Side-chain edits in a minibinder against an Aspergillus O-methyltransferase domain-containing protein

The target was an O-methyltransferase domain-containing protein from Aspergillus, possibly a single domain of it: MTSSRHRSLKVPNSTYYLRRILRDYPEAQGIKILKNLRAVMAHDSQTLIDEMVLPGTNVPWQATLANLSLMVSMGGKERSKEQWETLAELSDLCVAEVHTYDKSDNFSVIVMELR

The starting design was a minibinder of 76 residues: PNIIVYMTPGPSRKEAVAFLIEALKLMNRGVEPEEAVNRALRKLFPKDPPRYVKLIIDPDRPPDIRVEPAKQAAAQ

Backbone model:
């Protein structure tokens, strides 16, 4: 039985886009999703993640109170920039850019690339 | 709903991000998603809009990638 190197997953300059998917999954399952995407990315591919990016977690206690209030209001599923970077790294990707397109709710496009 | 957009023949990666940002801004203002995409395509690629194919990923399975013609997705 010959193993085919078939994979019709070979589109150069491809862009993959996930909107409001990863917020529904804990870290372990998020890694599985991103690794499945990574497996089909060409060297010039990118994955765009459309989610909230909460303020950083290395801030004074005042900013921590603001983060808690935001998490309660949004159902507690959202991730900080640091958490997005960690999720990408654990998936053998890197966060190249973050583009916030709605500053009132911090909705952003997170650009992930191969390392 | 989960939308995966793949665009060929390619804008650069920067142009793809710019297109998505434009469409997302329109959607945030209440424009329907299909119309927002069409307006963004016409604004950013007025002469030669990219084609795109939809890729659907089931998080409980490996990706099943099918490439479809983007005829219905690229509004005239």
């Amino acid at each position: 039985m010959t193993s085919s190197r078939h994979r019709s997953l070979k589109v150069p300059n491809s862009t993959y886009y996930l909107r409001r998917i990863l917020r529904d999954y804990p870290e372990a399952q998020g890694i599985k999703i991103l690794k499945n995407l990574r497996a089909v990315m060409a060297h010039d591919s990118q994955t765009l993640i459309d989610e909230m990016v909460l303020p950083g977690t290395n801030v004074p206690w005042q900013a921590t109170l603001a983060n808690l209030s935001l998490m309660v209001s949004m159902g507690g599923k959202e991730r900080s920039k640091e958490q997005w970077e960690t999720l990408a790294e654990l998936s053998d990707l890197c966060v190249a850019e973050v583009h916030t397109y709605d500053k009132s709710d911090n909705f952003s496009v997170i650009v992930m690339e191969l390392r | 709903p989960n939308i995966i957009v793949y665009m060929t023949p390619g804008p650069s990666r920067k142009e793809a991000v710019a297109f998505l940002i434009e469409a997302l801004k329109l959607m945030n203002r209440g424009v329907e998603p299909e119309e927002a995409v069409n307006r963004a395509l016409r604004k950013l690629f007025p002469k030669d809009p990219p084609r795109y194919v939809k890729l659907i990923i089931d998080p409980d399975r490996p990706p099943d990638i099918r490439v479809e013609p983007a005829k219905q997705a690229a509004a005239q």

The site lay largely on the target's strands. The binder's first helix rested against target Y17, L48, H99, Y101 and V109, its first strand met target Y16 and L18, and a later loop reached the helical target residues I33, N36 and V40. All structures and outcomes here were computed, by prediction of each complex and assessment of its interface, and none was measured.

The first variant carried L24G, in the binder's first helix, where leucine had rested on target D50 and Y101. It was predicted to bind far more tightly than the start and became the best design so far. The binder shifted, and the backbones of its G24, P1 and I3 formed hydrogen bonds with target R19. Removing the side chain probably allowed a closer approach and spared the target's charged D50 a greasy neighbour.

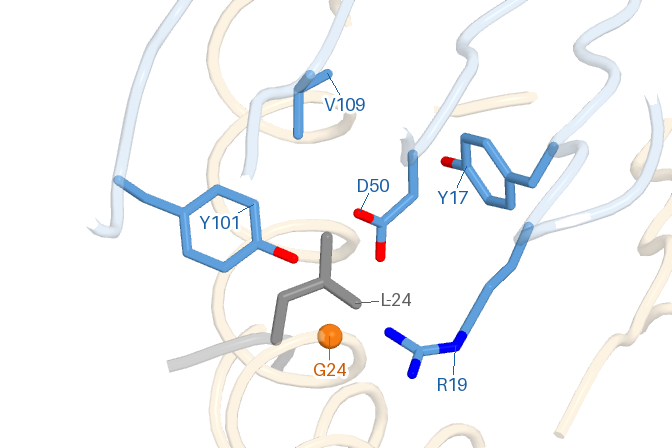
Binder edit L24G, with the old residue in gray, the new one in orange, and target Y17, R19, D50, Y101 and V109 in blue. Here and below, any dashes link polar atoms that lie close in one sampled model; the text counts only contacts that most of the models share.

P9L + V17S changed a strand proline that touched target N13 and a helix valine that touched target H99. Predicted binding was weaker, and the edits were dropped. In a shifted pose, binder L9 reached target V11, while S17 only grazed target Q46 and L48. Serine may have been too small and polar to replace valine's packing, although neither edit was tested alone.

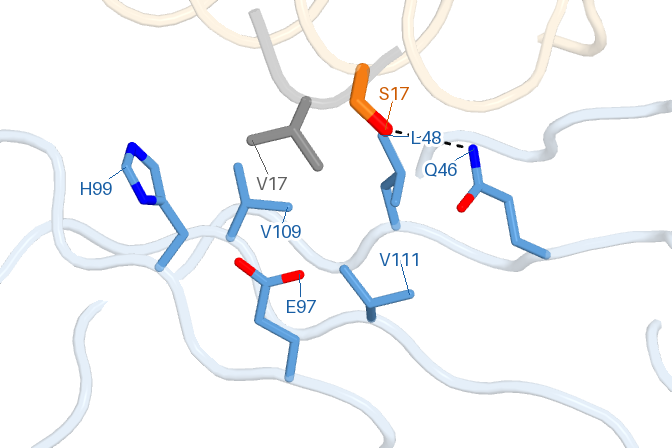
Binder edit V17S beside target Q46, L48, H99 and V109.

In I3E + I65M, the first isoleucine had shared a backbone hydrogen bond with target R19, and the second, in a loop, had touched target L37. The variant was predicted to bind worse and was set aside. Binder M65 moved to target V40, while E3 lost the backbone bond and barely reached target I21. A carboxylate plausibly suited that nonpolar neighbour poorly.

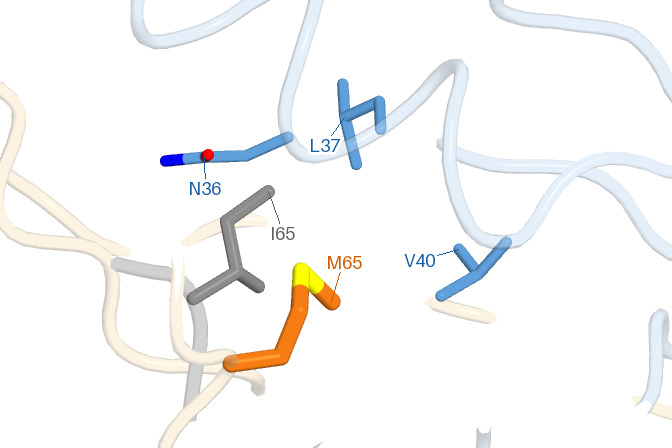
Binder edit I65M near target N36, L37 and V40, with the old binder laid onto the new pose.

M7H + S12L replaced a strand methionine, which paired with the backbone of target T15 and lay against target Y17, and a loop serine at the fringe of target Q46. The pair was expected to reduce affinity and was not kept. Binder H7 lay against target V11 and Y16 without that backbone pairing, and L12 made little contact. Binder I3 also lost its bond to target R19, so poorer strand pairing was a likely cause.

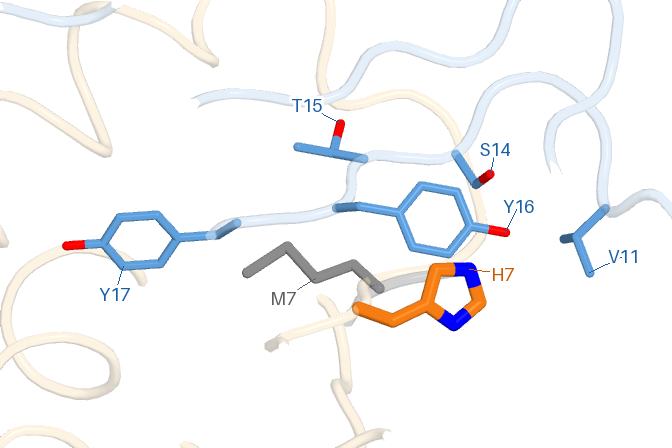
Binder edit M7H among target V11, T15, Y16 and Y17.

M7V + P63E changed the same methionine, along with a loop proline that leaned on target N36. Predicted binding was stronger, making this the best design so far. The pose shifted: binder V7 settled on target Y16, I3 gained target I21, Y25 and I33, and E63 only brushed target N36. Valine's preference for strands may have helped. The new packing of binder I3 was not a sufficient explanation, since it had also appeared with P9L + V17S.

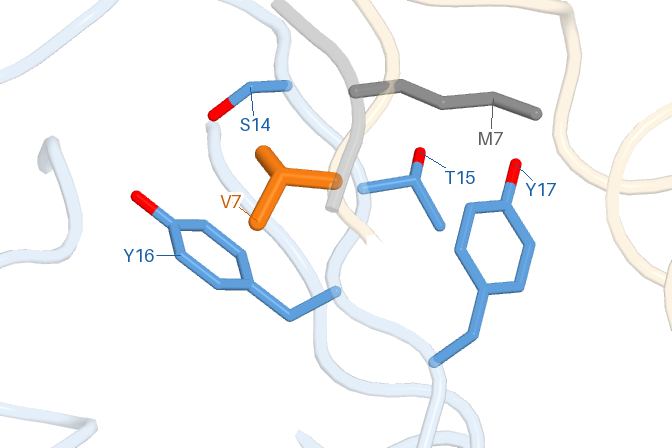
Binder edit M7V beside target S14, T15, Y16 and Y17.

L20A shortened a helix leucine that spanned target Y17, L48, D50 and V109. Predicted binding was about the same, and leucine stayed. Alanine kept all these neighbours except target D50, and binder A23 and M27 gained contact with target Y17, perhaps making up for the lost bulk.

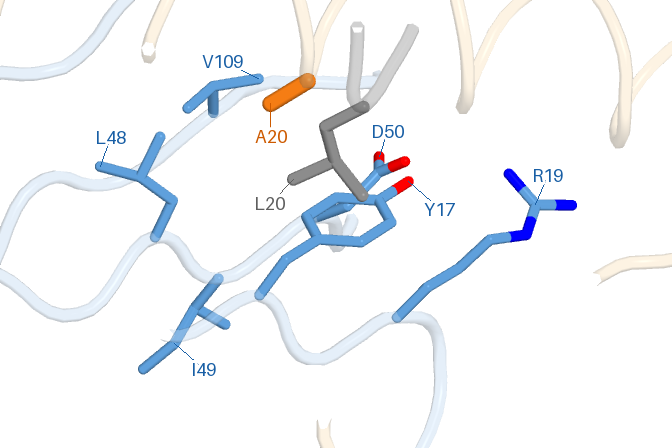
Binder edit L20A facing target Y17, L48, D50 and V109.

V7L + M27E + V67I altered residues that touched target Y16, R19 and H6, respectively. The variant was predicted to bind about equally well and was not adopted. Binder L7 still met target Y16, E27 formed a salt bridge with target R19, and I67 added target L9. The bridge may have been offset by binder N28 losing its hydrogen bond to the same arginine.

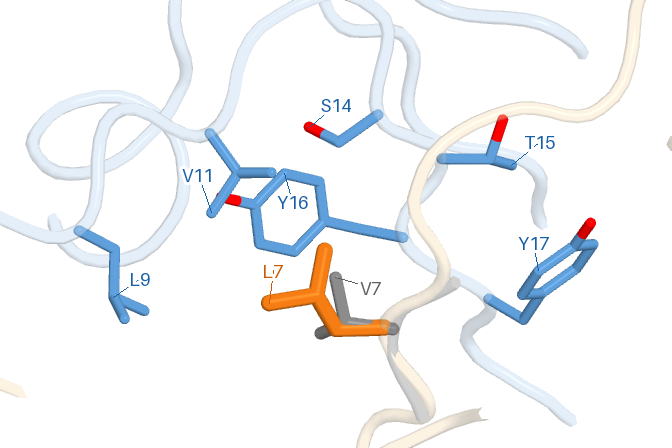
Binder edit V7L near target L9, V11, S14 and Y16.

V7M + T8I + P11L covered the first strand and the following loop. Binder V7 had touched target Y16, T8 had bonded to target Y17 and the backbone of T15, and P11 had made only glancing contacts. The combination was expected to enhance affinity and became the best design so far. The restored M7 spread over target V11, S14 and Y16, I8 kept the backbone pairing, and the L11 backbone bonded to target Q46. Broader packing and a more adaptable loop could both have contributed, but no edit was isolated.

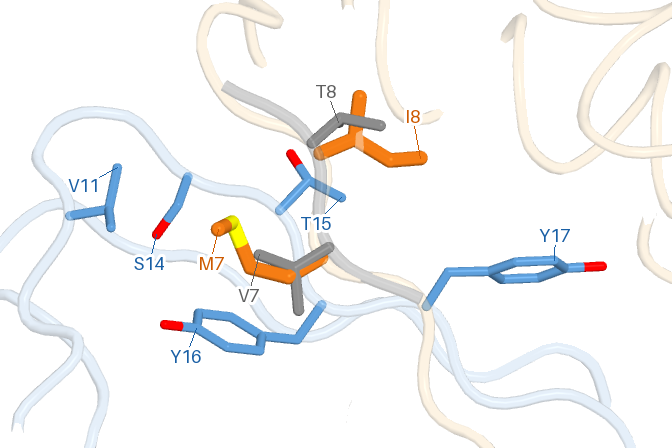
Binder edits V7M + T8I alongside target V11, S14, T15, Y16 and Y17.

L20A + E63D + K71A trimmed the helix leucine, which now also reached target Y101, a glutamate whose backbone bonded to target H6, and a lysine with no lasting target contact. Predicted affinity hardly moved, and the edits were left behind. Binder A20 retained target Y17 and V109, D63 skimmed target N36, and A71 stayed clear. New backbone bonds from binder I65 and V67 to target H6 and S4 may have balanced the losses.

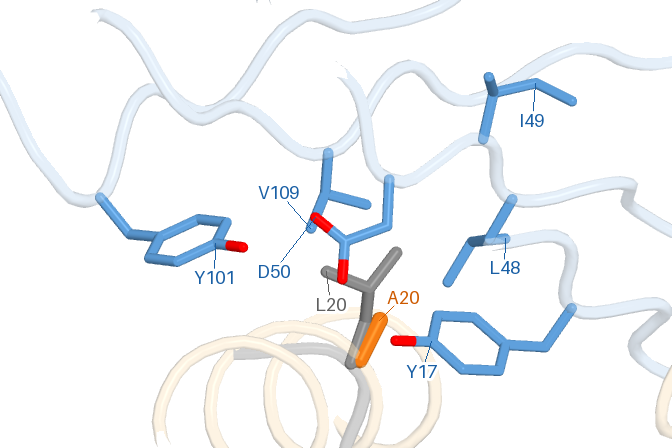
Binder edit L20A among target Y17, L48, D50, Y101 and V109.

In F19R + L55F + P62S, the phenylalanine had touched target Y17, the leucine target L9 and Y16, and the proline target K32 and N36. Predicted binding was similar, so the best design so far stood. Binder R19 had no stable partner, F55 kept target Y16, and S62 touched target I33 and hydrogen-bonded to N36. Polar gains possibly compensated for lost packing.

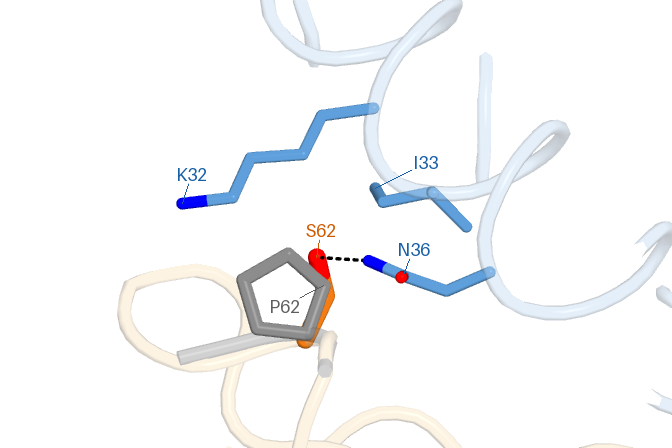
Binder edit P62S beside target K32, I33 and N36.

R13N + N28E changed both ends of the first helix. Binder R13 had formed salt bridges with target E97 and E113 and bonded to Q46, while binder N28 had bonded to target R19 and R20. The variant was predicted to bind much as before and was not kept. Binder N13 held target Q46 alone, and E28 formed salt bridges with target R19 and R20. Charge pairing gained at one end may have replaced that lost at the other.

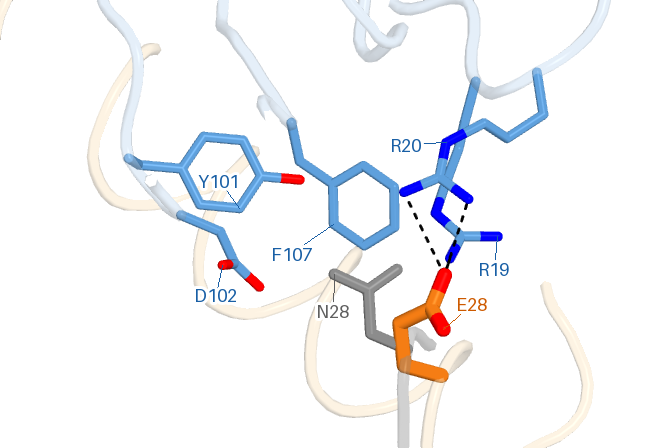
Binder edit N28E near target R19, R20 and F107.

I8K + I21S + D64E replaced the strand isoleucine paired with target T15, a helix isoleucine lying on target Y101 and V109, and a loop aspartate grazing target S4 and R5. It was predicted to bind more weakly and was discarded. Binder K8 exchanged its strand pairing for a bond to the backbone of target P12, S21 lost target V109, and E64 remained peripheral. The two isoleucine replacements seemed the likelier causes, as each removed an established contact.

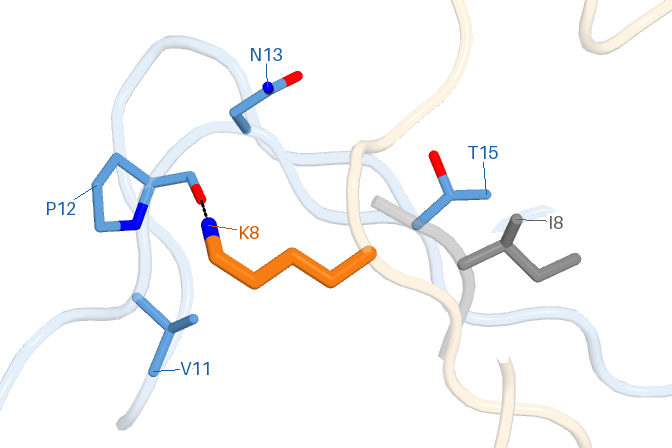
Binder edit I8K beside target V11, P12, N13 and T15.

V5M + I8T + A16R changed a strand valine on target Y16 and L18, the isoleucine paired with target T15, and a helix alanine on target L48. Predicted binding was weaker, and none was retained. Binder M5 traded target Y16 for L37, T8 kept the pairing, and R16 bonded to target N13, T15 and Q46. Binder L11 and R13 lost their own bonds to target Q46, suggesting that the bulky arginine displaced useful interactions, though the other edits may have shared the cost.

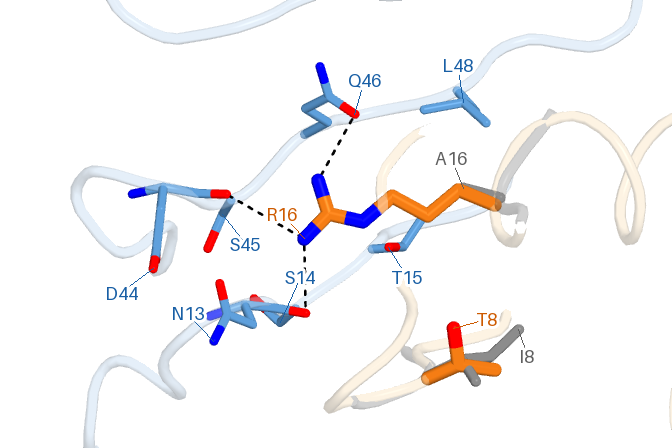
Binder edits A16R + I8T near target N13, T15, Q46 and L48.

I8V + D64N again changed the isoleucine paired with target T15 and the aspartate near target S4 and R5. Expected affinity was essentially unchanged, and the edits were not taken up. Binder V8 preserved the backbone bond, while N64 had no consistent contact. Valine, also branched and nonpolar, probably supported the strand as isoleucine had.

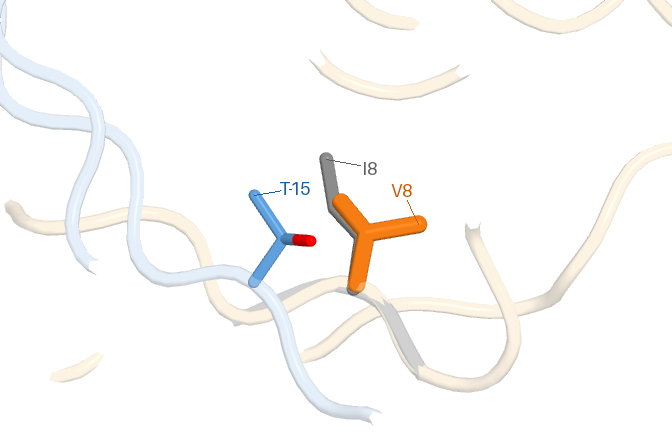
Binder edit I8V beside target T15.

V17L enlarged the helix valine that sat against target H99 and V109. It was predicted to bind comparably, and valine stayed. Leucine touched only target V109, which binder I21 no longer reached. The position apparently accepted a larger nonpolar group without profiting from it.

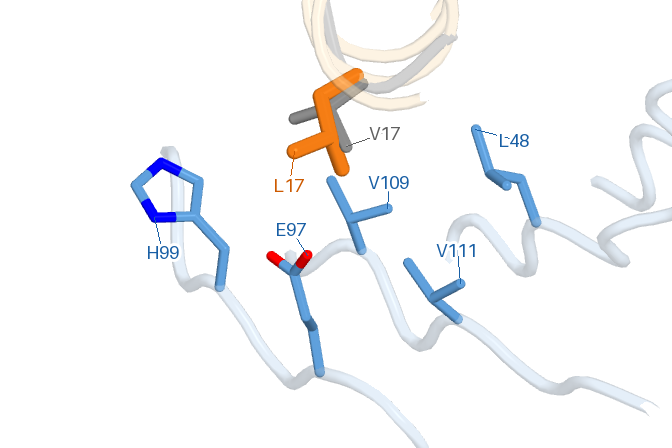
Binder edit V17L facing target L48, H99, V109 and V111.

D64G removed the loop side chain that had brushed target S4 and R5. Predicted binding stayed level, and aspartate was retained. Glycine made no persistent contact, consistent with a position that contributed little to the interface.

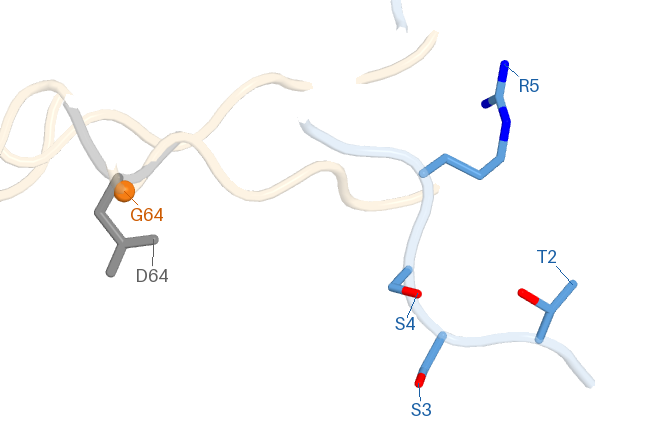
Binder edit D64G near target T2, S3, S4 and R5.

Y6F + L20A + E63D altered a strand tyrosine that packed and paired with target Y17, the helix leucine spanning target Y17 to Y101 across the site, and the glutamate bonded to target H6. No clear change in affinity was predicted, and the edits were dropped. Binder F6 kept tyrosine's contacts, implying that the hydroxyl was dispensable. Binder A20 still met target Y17, L48 and V109, while D63 lost the bond to target H6.

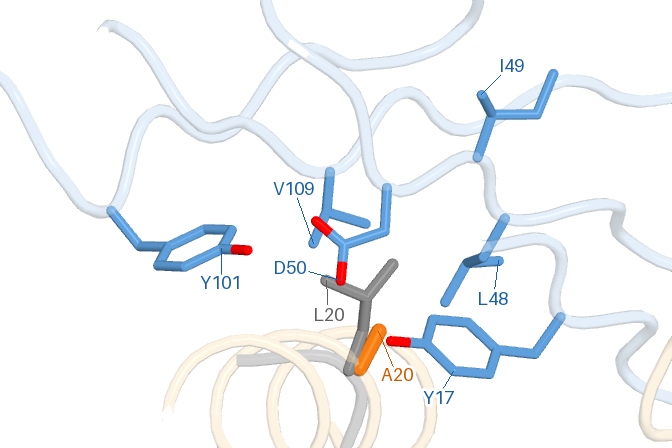
Binder edit L20A with target Y17, L48, D50, Y101 and V109.

E63V + V67I replaced that same glutamate and a strand valine that barely reached target R7 and L9. Predicted binding was about equal, and neither edit was kept. Binder V63 only skimmed target R5 and N36, whereas I67 settled against target H6 and L9. This edge of the interface seemed able to exchange contacts at little cost.

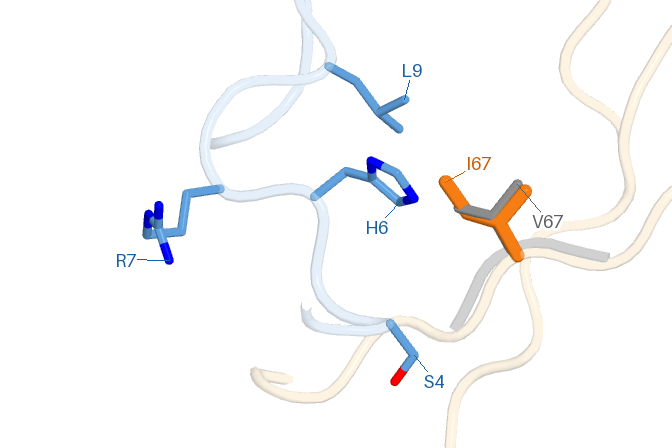
Binder edit V67I beside target S4, H6, R7 and L9.

The overall best design carried T8I + P11L + L24G + P63E, with methionine restored at position 7, and was predicted to bind far more tightly than the start: PNIIVYMIPGLSRKEAVAFLIEAGKLMNRGVEPEEAVNRALRKLFPKDPPRYVKLIIDPDRPEDIRVEPAKQAAAQ

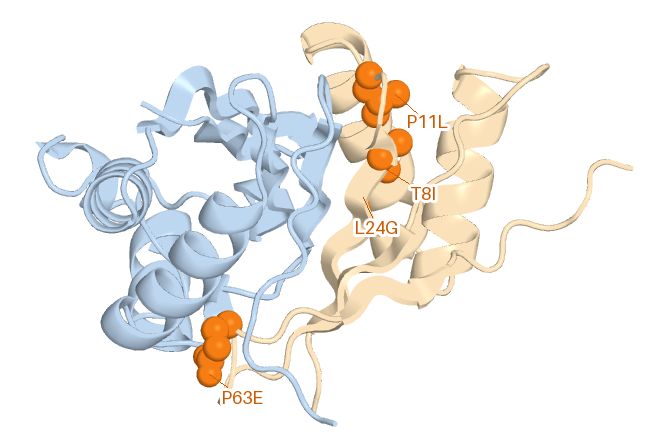
The whole final complex, with the target in pale blue, the binder in pale orange, and side chains that differ from the start as orange spheres.

The predictions favored a binder that paired a strand with the target's backbone and laid a helix close against the neighbouring surface. The clearest preference was for glycine over leucine at binder position 24, beside target R19, D50 and Y101. Along the first strand and its loop, binder positions 6, 8 and 10 supplied backbone bonds to target Y17, T15 and N13. Nonpolar side chains appeared to suit this strand: isoleucine at 3, valine at 5, methionine, valine or leucine at 7 against target Y16, and isoleucine or valine at 8.

On the helix, the predictions favored a small residue at binder position 16 and aliphatic ones at 17 and 21, over target L48, H99, Y101 and V109. Position 20 accepted alanine despite leucine's wide reach. Polar residues at binder positions 13 and 28 met the target's acidic E97 and E113 and its basic R19 and R20, while binder positions 62 to 64 tolerated varied chemistry. The changes to avoid were charge at binder positions 3 and 8, histidine at 7, arginine at 16, and serine at 17 or 21, with the caution that each was predicted to weaken binding only in the company of other edits.